# Mutating an antibody against sigma-70

Sigma-70 is the subunit of bacterial RNA polymerase that directs the enzyme to promoters. The target sequence used here may represent just one domain of it.

Target sequence: MPRSQYIREQKQRREEIRAYHDDQDHTWPETARHYGTTESNVKQLAYRARKERAREAEEAAKGPTLFDIDLDEVS

Starting antibody Fv: VH: EVQLVQSGAEVKKPGESLRISCKGSGYSFTSDFISWVRQMPGKGLEWMGRIDPSDSDTNYSPSFQGHVTLSADKSISTAYLQWSSLKASDTAIYYCARPGDWLSLGFDSWGQGTLVTVSS VL: DIQMTQSPSSLSASVGDRVTITCRASQSVFYDLNWYQQKPGKAPKLLIYADFILQSGVPSRFSGRLSGTDFTLTISSLQPEDFATYYCQQTLFDPTTFGQGTKVEIK

Here is the predicted structure of the unmutated complex.
Amino acid sequence: MPRSQYIREQKQRREEIRAYHDDQDHTWPETARHYGTTESNVKQLAYRARKERAREAEEAAKGPTLFDIDLDEVS
Amino acid sequence: EVQLVQSGAEVKKPGESLRISCKGSGYSFTSDFISWVRQMPGKGLEWMGRIDPSDSDTNYSPSFQGHVTLSADKSISTAYLQWSSLKASDTAIYYCARPGDWLSLGFDSWGQGTLVTVSS
Amino acid sequence: DIQMTQSPSSLSASVGDRVTITCRASQSVFYDLNWYQQKPGKAPKLLIYADFILQSGVPSRFSGRLSGTDFTLTISSLQPEDFATYYCQQTLFDPTTFGQGTKVEIK
């Protein structure tokens, strides 16, 4: 799987997990069961999604981004 | 500049309690997890757990669950690692660390380490 | 838990040598792997994150590569300041786990 495809798919998965807990008011135990993993894992994945949203919002305020420039060209 | 400054070295006896600290500056303290990492003498790095300073939610490595307590006081931008009853095997350097990125959670900021010596 | 196995545990090399350190995951961690350098008495320093991205300020002689479940850190031409212990870390699954380390010494 290309790095850029993996990054995009994992970003979407993390955002879905964050939304399930944060926006749809499910508990961490419910979220862990729904996604078939541990509470610790869903918490760290949701944390990554929140940081991604904050970083994207910050970059959008500046103009053009560096998105995907170097993810698939190495190794 | 992001900085994590830890409390000074400790010399303790088995059975004593201890709390060490990690003060963050140069970033919004509640925006990032703080992890604690143990390094026993001559050994590698072991993740102990993390705390979310915004709500004090904690997640421990199974190896450390029930052996240490993580806490934070966000009003003074400080995270804590504590033991209720130290053992000689707790002799180690303890680091706090902050993940700097969302791609792979690389710890791009580390405290200077706190040496804890536990001997009878 | 994901086991991260580094090899070799130590190596001796001369300035200018090409050095390769391997980190093997017990299952796929995809690109969620970081590399750290640690010198005696100092905190670890992040070198590479997300398998191949160099942290700011890290020289281009350092590179990361994934093949299967094997991650490699390569130093293309070893410098005096590169004598240190190196650790990999996977962050895909909690608990995040480190390799046991590889000590690079002066021959």
């Amino acid at each position: 799987m290309p790095r850029s495809q993996y990054i995009r798919e994992q970003k979407q998965r993390r955002e879905e997990i964050r939304a399930y807990h944060d926006d749809q008011d499910h508990t961490w135990p419910e979220t862990a069961r729904h996604y078939g993993t541990t509470e610790s894992n869903v918490k760290q994945l949701a944390y990554r999604a929140r940081k991604e949203r904050a970083r994207e919002a910050e970059e959008a305020a500046k103009g053009p981004t560096l998105f995907d420039i170097d993810l698939d060209e190495v190794s | 500049e992001v900085q994590l400054v830890q409390s000074g070295a400790e010399v303790k006896k088995p059975g004593e309690s201890l709390r060490i600290s990690c003060k963050g500056s140069g970033y919004s303290f509640t925006s990032d997890f703080i992890s604690w990492v143990r390094q026993m003498p001559g050994k590698g790095l072991e993740w102990m757990g993390r705390i979310d300073p915004s709500d004090s939610d904690t997640n421990y490595s199974p190896s450390f669950q029930g052996h240490v307590t993580l806490s934070a006081d966000k009003s003074i931008s400080t995270a804590y690692l504590q033991w209720s009853s130290l053992k000689a095997s707790d002799t180690a350097i303890y680091y706090c660390a902050r993940p700097g990125d969302w791609l792979s959670l690389g710890f791009d900021s580390w405290g200077q380490g706190t040496l804890v010596t536990v001997s009878s | 838990d994901i086991q991260m196995t580094q090899s070799p545990s130590s190596l001796s090399a001369s300035v200018g040598d090409r050095v390769t350190i391997t980190c093997r995951a017990s299952q796929s961690v995809f690109y969620d792997l970081n590399w750290y350098q640690q010198k005696p008495g100092k905190a670890p320093k992040l070198l590479i994150y997300a398998d191949f991205i160099l942290q700011s300020g890290v020289p281009s002689r350092f590179s990361g590569r994934l093949s299967g479940t094997d991650f490699t850190l390569t130093i293309s031409s070893l410098q005096p300041e590169d004598f240190a212990t190196y650790y990999c870390q996977q962050t895909l699954f909690d608990p995040t786990t480190f390799g046991q380390g590889t000590k690079v010494e002066i021959k």

The site was mostly helical and rich in positive charge. With each chain numbered sequentially, rather than by an antibody scheme, it included target R3 and Y6 near the N-terminus and a stretch from S40 to R55 containing K43, Q44, Y47, R48 and K51. Both antibody chains met that stretch, while the N-terminal patch faced mainly the light chain.

Nothing was tested at the bench, and all structures and binding effects here are a model's predictions. Each candidate was made from the current lead, the best design up to that point, and compared with it.

## Light-chain F30->G

Predicted affinity rose with light-chain F30->G. The phenylalanine in CDR-L1 had rested against target Y6, which glycine only grazed. Losing a contact does not explain a gain, though glycine's backbone freedom may have suited the loop. This candidate became the current lead.

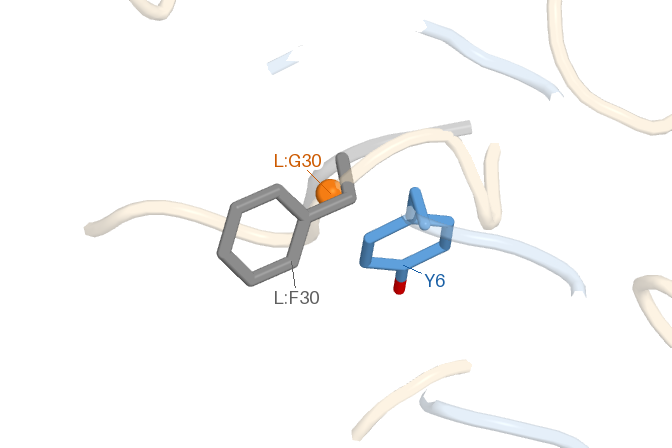
Light-chain F30->G beside target Y6, with the old side chain in gray, the new residue in orange and the target in blue. These views use one predicted model apiece and draw its polar contacts as dashes; some don't hold up in repeat predictions, and the text doesn't count them.

## Heavy-chain L105->E

Heavy-chain L105->E sent predicted affinity sharply down. In CDR-H3, leucine had lain against target Y47 and R48. Glutamate formed salt bridges with target R48 and K51 but gave up Y47. Even on a positive surface, new charge pairs may not repay the cost of stripping water from a carboxylate and losing hydrophobic packing. Leucine stayed.

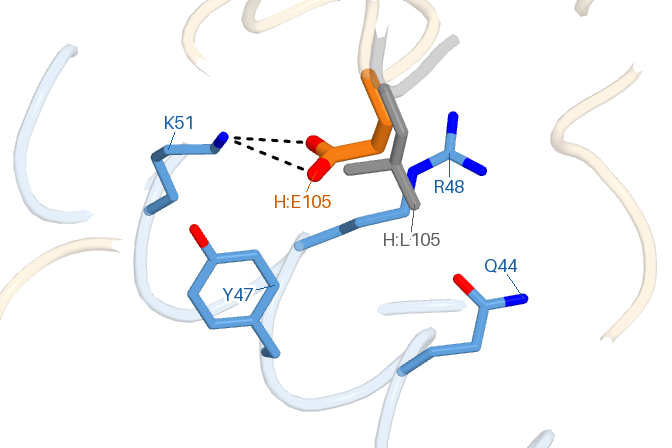
Heavy-chain L105->E with target Q44, Y47, R48 and K51.

## Heavy-chain F33->V

The predicted effect of heavy-chain F33->V was negative, and it was dropped. Valine kept this CDR-H1 position's packing and backbone hydrogen bond with target Y47 but no longer reached Q44. Heavy-chain R50 and N59 also lost contacts with target S40. The smaller side chain probably filled the space less well than a ring.

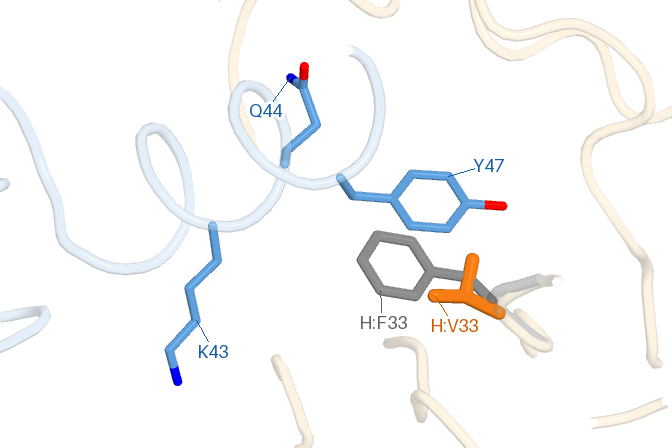
Heavy-chain F33->V with target K43, Q44 and Y47.

## Light-chain D51->T

Light-chain D51->T left predicted affinity about the same. The CDR-L2 aspartate had formed a salt bridge with target R3, whereas threonine made no lasting contact. That bridge apparently contributed little, as can happen when water competes for both charges. The current lead kept its aspartate.

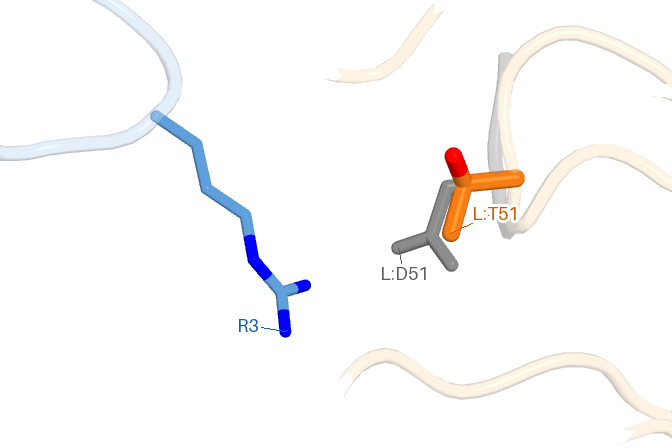
Light-chain D51->T beside target R3.

## Heavy-chain F33->L + D57->N + N59->Y + S104->T

The candidate with heavy-chain F33->L + D57->N + N59->Y + S104->T came out far behind in the prediction. Leucine still touched target Y47 but lost the backbone hydrogen bond to it and the packing against Q44. In CDR-H2, the new asparagine and tyrosine gave up a salt bridge and a hydrogen bond, respectively, to target K43. Threonine in CDR-H3 only brushed target R48, as serine had.

The antibody also shifted on the target, and heavy-chain D32 lost its hold on target Y47 and K51. No single mutation could be blamed, and none was kept.

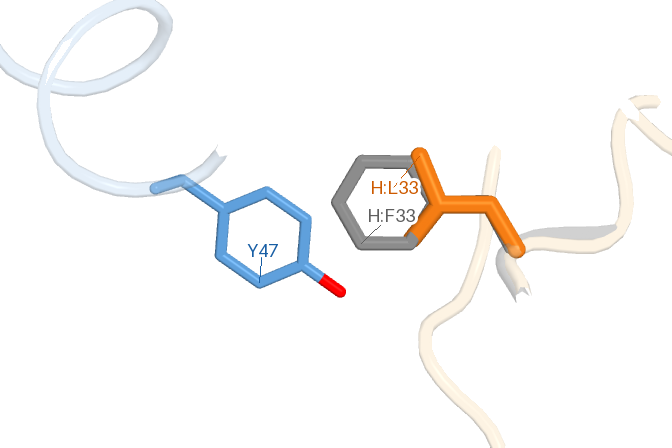
Heavy-chain F33->L near target Y47, with the old binder superimposed on the new pose.

## Heavy-chain R50->S

Predicted affinity fell steeply with heavy-chain R50->S. The CDR-H2 arginine had hydrogen-bonded to both the backbone and side chain of target S40, while serine made no stable contact. Backbone hydrogen bonds from light-chain T91 to target R48 and from light-chain L92 to target Q44 disappeared too. Arginine's long reach may have steadied both chains on the site, and it was retained.

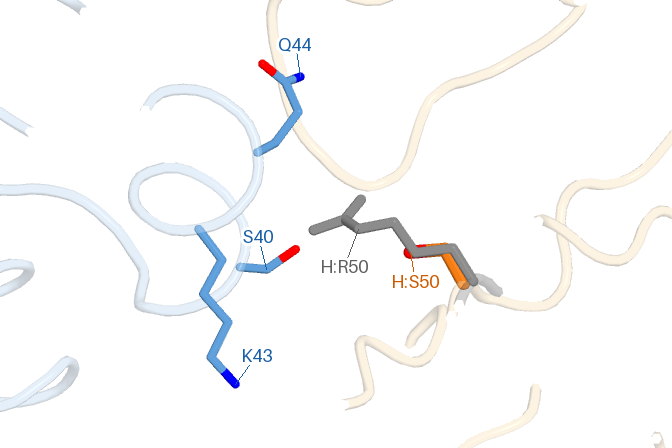
Heavy-chain R50->S with target S40, K43 and Q44.

## Heavy-chain D32->N

Heavy-chain D32->N was roughly neutral in the prediction and was not adopted. Asparagine preserved the hydrogen bond from CDR-H1 to target Y47 and replaced the salt bridge to target K51 with a hydrogen bond. A polar group of this size seemed sufficient, charged or not.

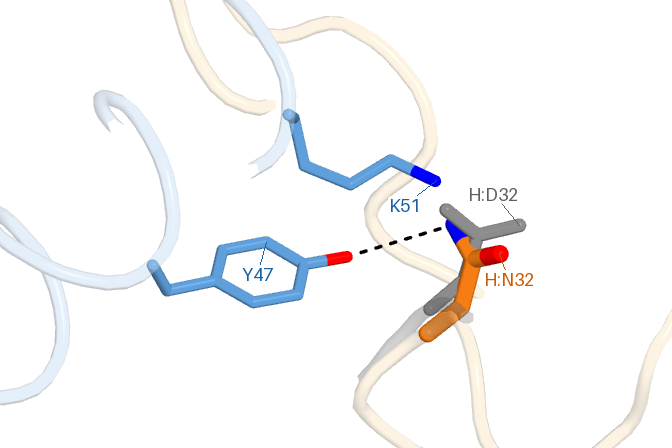
Heavy-chain D32->N with target Y47 and K51.

## Heavy-chain W102->P

With heavy-chain W102->P, predicted affinity increased. The CDR-H3 tryptophan had leaned on target R48, E52 and R55 and hydrogen-bonded to E52. Proline lost that bond but kept the packing, extended it to target K51 and made a backbone hydrogen bond to R48. Next door, heavy-chain D101 gained a salt bridge with target R55.

Proline restricts the backbone, so it may have held the loop in a shape that fitted the helix. It joined light-chain F30->G in the current lead.

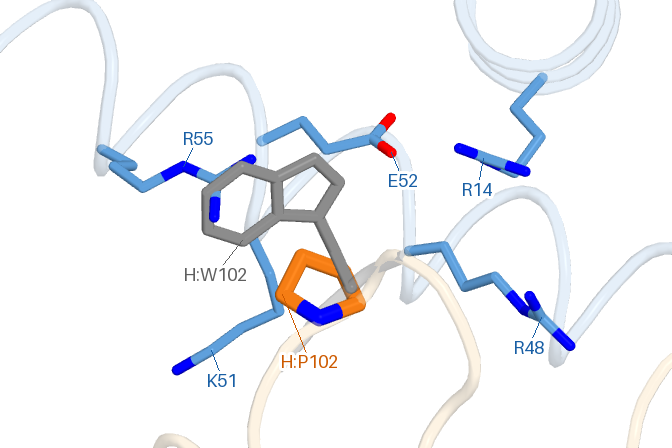
Heavy-chain W102->P with target R14, R48, K51, E52 and R55.

## Heavy-chain S31->L + S104->T + L105->A + light-chain L92->I

Combining heavy-chain S31->L + S104->T + L105->A + light-chain L92->I had a strongly negative predicted effect. The CDR-H1 leucine lost serine's backbone hydrogen bond to target K51, and the CDR-H3 alanine retained target R48 but fell short of Y47. Threonine still only skimmed target R48, and the CDR-L3 isoleucine preserved a backbone hydrogen bond to target Q44.

Losing target Y47 echoed heavy-chain L105->E, but the accompanying mutations left the cause uncertain. The set was discarded.

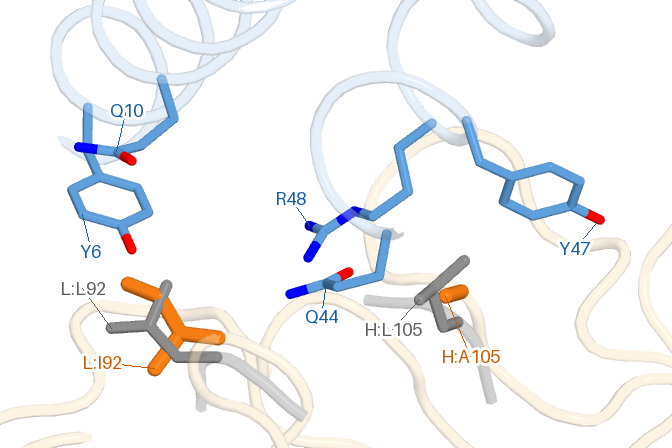
Light-chain L92->I + heavy-chain L105->A with target Y6, Q10, Q44, Y47 and R48.

## Heavy-chain F33->L + P99->L + light-chain G30->R + D32->G

Predicted affinity decreased greatly for heavy-chain F33->L + P99->L + light-chain G30->R + D32->G. Beforehand, heavy-chain F33 and P99 had both pressed against target Y47, light-chain G30 had grazed target Y6, and light-chain D32 had paired with target R48.

The mutant could not be placed reliably on the target, so its contacts were unknown. Disturbed packing and a more positive CDR-L1 facing a positive site were both plausible causes. The current lead stood.

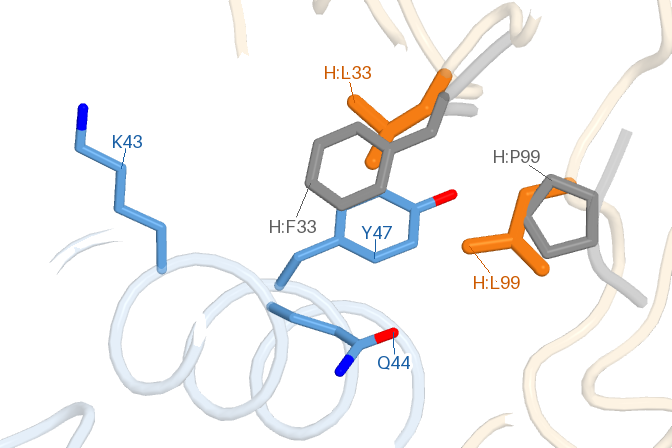
Heavy-chain F33->L + P99->L with target K43, Q44 and Y47.

## Heavy-chain F33->W

Predicted affinity held about steady with heavy-chain F33->W. In the current lead, phenylalanine packed only against target Y47. Tryptophan kept that contact and the backbone hydrogen bond while also covering target K43 and Q44. There was room for the larger ring, but wider contact brought no clear gain, and this candidate was set aside.

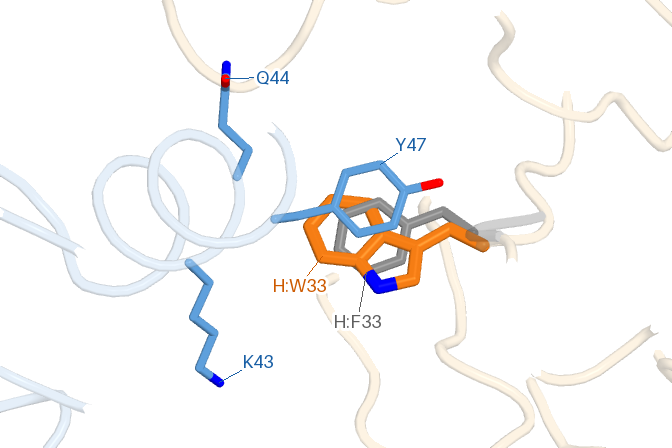
Heavy-chain F33->W with target K43, Q44 and Y47.

## Heavy-chain F33->W + light-chain F52->D + I53->R + L92->Q

Heavy-chain F33->W + light-chain F52->D + I53->R + L92->Q came out ahead in the prediction, and all four entered the current lead. Tryptophan again spanned target K43, Q44 and Y47. In CDR-L2, aspartate exchanged phenylalanine's packing against target R3, I7 and V74 for a salt bridge with R3. The new arginine, replacing an isoleucine with no lasting contact, put a potentially repulsive charge near that same target residue.

In CDR-L3, glutamine lost the backbone hydrogen bond to target Q44 and made only glancing contacts. However, light-chain D94 and heavy-chain L105 both picked up target Q44, and the backbone of light-chain A50 bonded to target R3. Since tryptophan alone had been neutral, the light-chain mutations probably contributed, but none was tried separately.

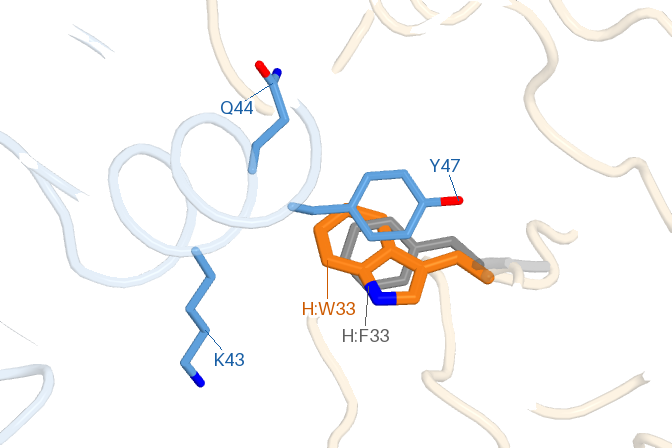
Heavy-chain F33->W in the combined candidate, with target K43, Q44 and Y47.

## Light-chain D94->Q

Light-chain D94->Q finished about level in the prediction and was not carried forward. Glutamine kept this CDR-L3 position's hydrogen bonds to target N41 and Q44 and still touched S40, though neither it nor heavy-chain R50 now hydrogen-bonded there. A new bond from heavy-chain N59 to target S40 may have helped compensate.

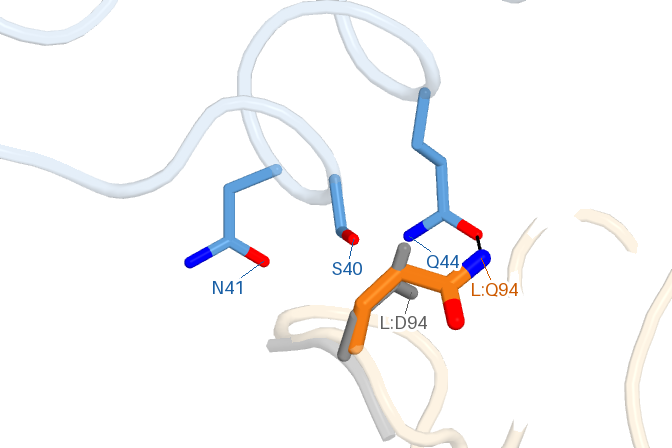
Light-chain D94->Q with target S40, N41 and Q44.

## Heavy-chain L103->G

Heavy-chain L103->G lowered predicted affinity, so leucine remained. The backbone hydrogen bond from this CDR-H3 position to target R48 survived, leaving no direct explanation. Light-chain T91 and D94 did lose hydrogen bonds to target R48 and Q44, respectively, perhaps because a looser loop unsettled its neighbours.

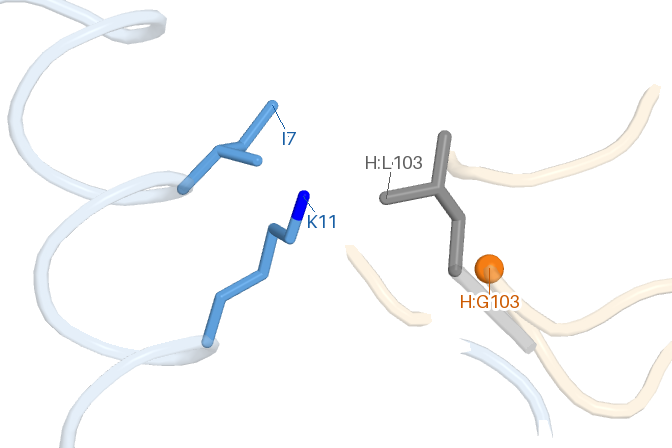
Heavy-chain L103->G with target I7 and K11.

## Heavy-chain P102->Q

The prediction put heavy-chain P102->Q behind the current lead. Glutamine hydrogen-bonded to target R55 and, through its backbone, to R48, but it kept only K51 of proline's packing partners, target R48, K51 and E52. The salt bridge from heavy-chain D101 to target R55 also vanished. That bridge had been absent with tryptophan too, supporting the idea that proline organized CDR-H3. Proline stayed.

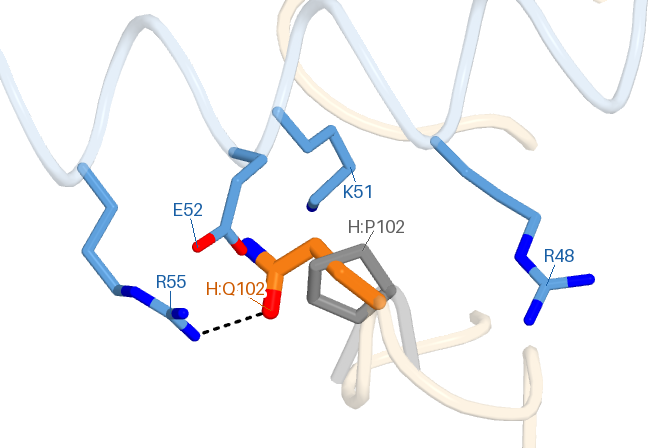
Heavy-chain P102->Q with target R48, K51, E52 and R55.

## Heavy-chain S104->I

A large fall in predicted affinity followed heavy-chain S104->I, and it was rejected. Neither residue made more than slight contact with target R48. Elsewhere, heavy-chain P99 came away from target Y47, heavy-chain P102 came away from target R48, and heavy-chain R50 lost a hydrogen bond to target S40. The bulky, branched isoleucine may have distorted CDR-H3. Both candidates carrying threonine here had also fared badly, though alongside other mutations.

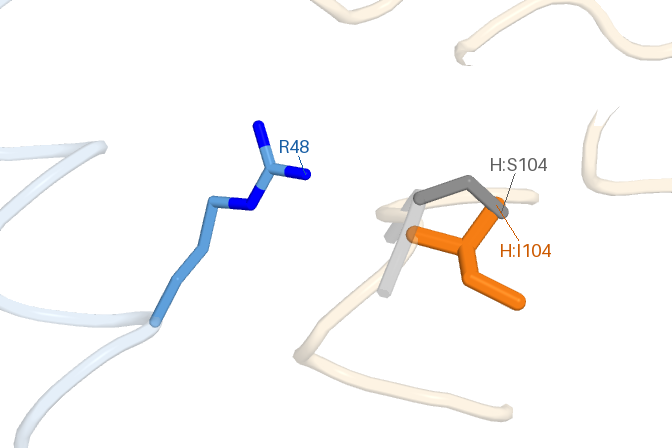
Heavy-chain S104->I beside target R48.

## The final design

The best design carried heavy-chain F33->W + W102->P and light-chain F30->G + F52->D + I53->R + L92->Q. It came out far ahead of the starting antibody in the prediction, with a confidently modelled interface.

Final sequence: VH: EVQLVQSGAEVKKPGESLRISCKGSGYSFTSDWISWVRQMPGKGLEWMGRIDPSDSDTNYSPSFQGHVTLSADKSISTAYLQWSSLKASDTAIYYCARPGDPLSLGFDSWGQGTLVTVSS VL: DIQMTQSPSSLSASVGDRVTITCRASQSVGYDLNWYQQKPGKAPKLLIYADDRLQSGVPSRFSGRLSGTDFTLTISSLQPEDFATYYCQQTQFDPTTFGQGTKVEIK

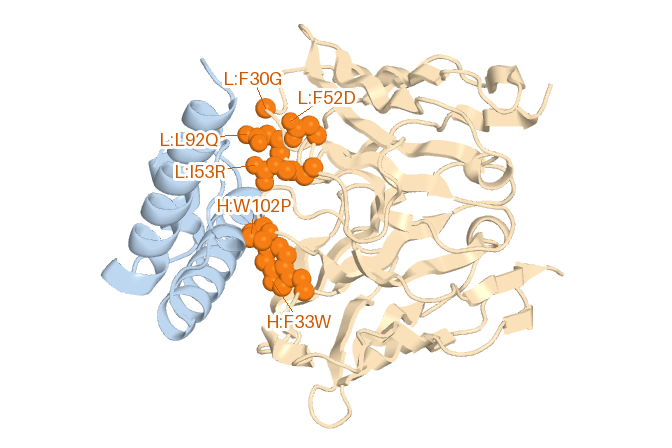
The final complex, with the target in pale blue, the antibody in pale orange and side chains that differ from the start as orange spheres.

## What this target wants from a binder

The predictions favored close packing around target Q44, Y47 and R48, supplied by an aromatic ring at heavy-chain position 33 and leucine at heavy-chain 105, alongside heavy-chain P99. Phenylalanine and tryptophan served about equally as the ring. The shape of CDR-H3 appeared to matter as well, with proline preferred at heavy-chain 102, leucine at 103 and a small serine at 104.

Around that core, the predictions favored the long, hydrogen-bonding heavy-chain R50 facing target S40, and glycine over phenylalanine at light-chain 30. Acidic residues met the target's positive charges: heavy-chain D57 and D101 paired with target K43 and R55, and light-chain D32 and D52 with target R48 and R3. Their individual worth was not isolated, while the charges at heavy-chain 32 and light-chain 51 and 94 could each be removed with little predicted effect.

The changes to avoid, by these predictions, were shrinking heavy-chain 33 or 50, loosening or crowding CDR-H3, and trading the hydrophobic contact at heavy-chain 105 for charge, however inviting the nearby target arginine and lysine looked.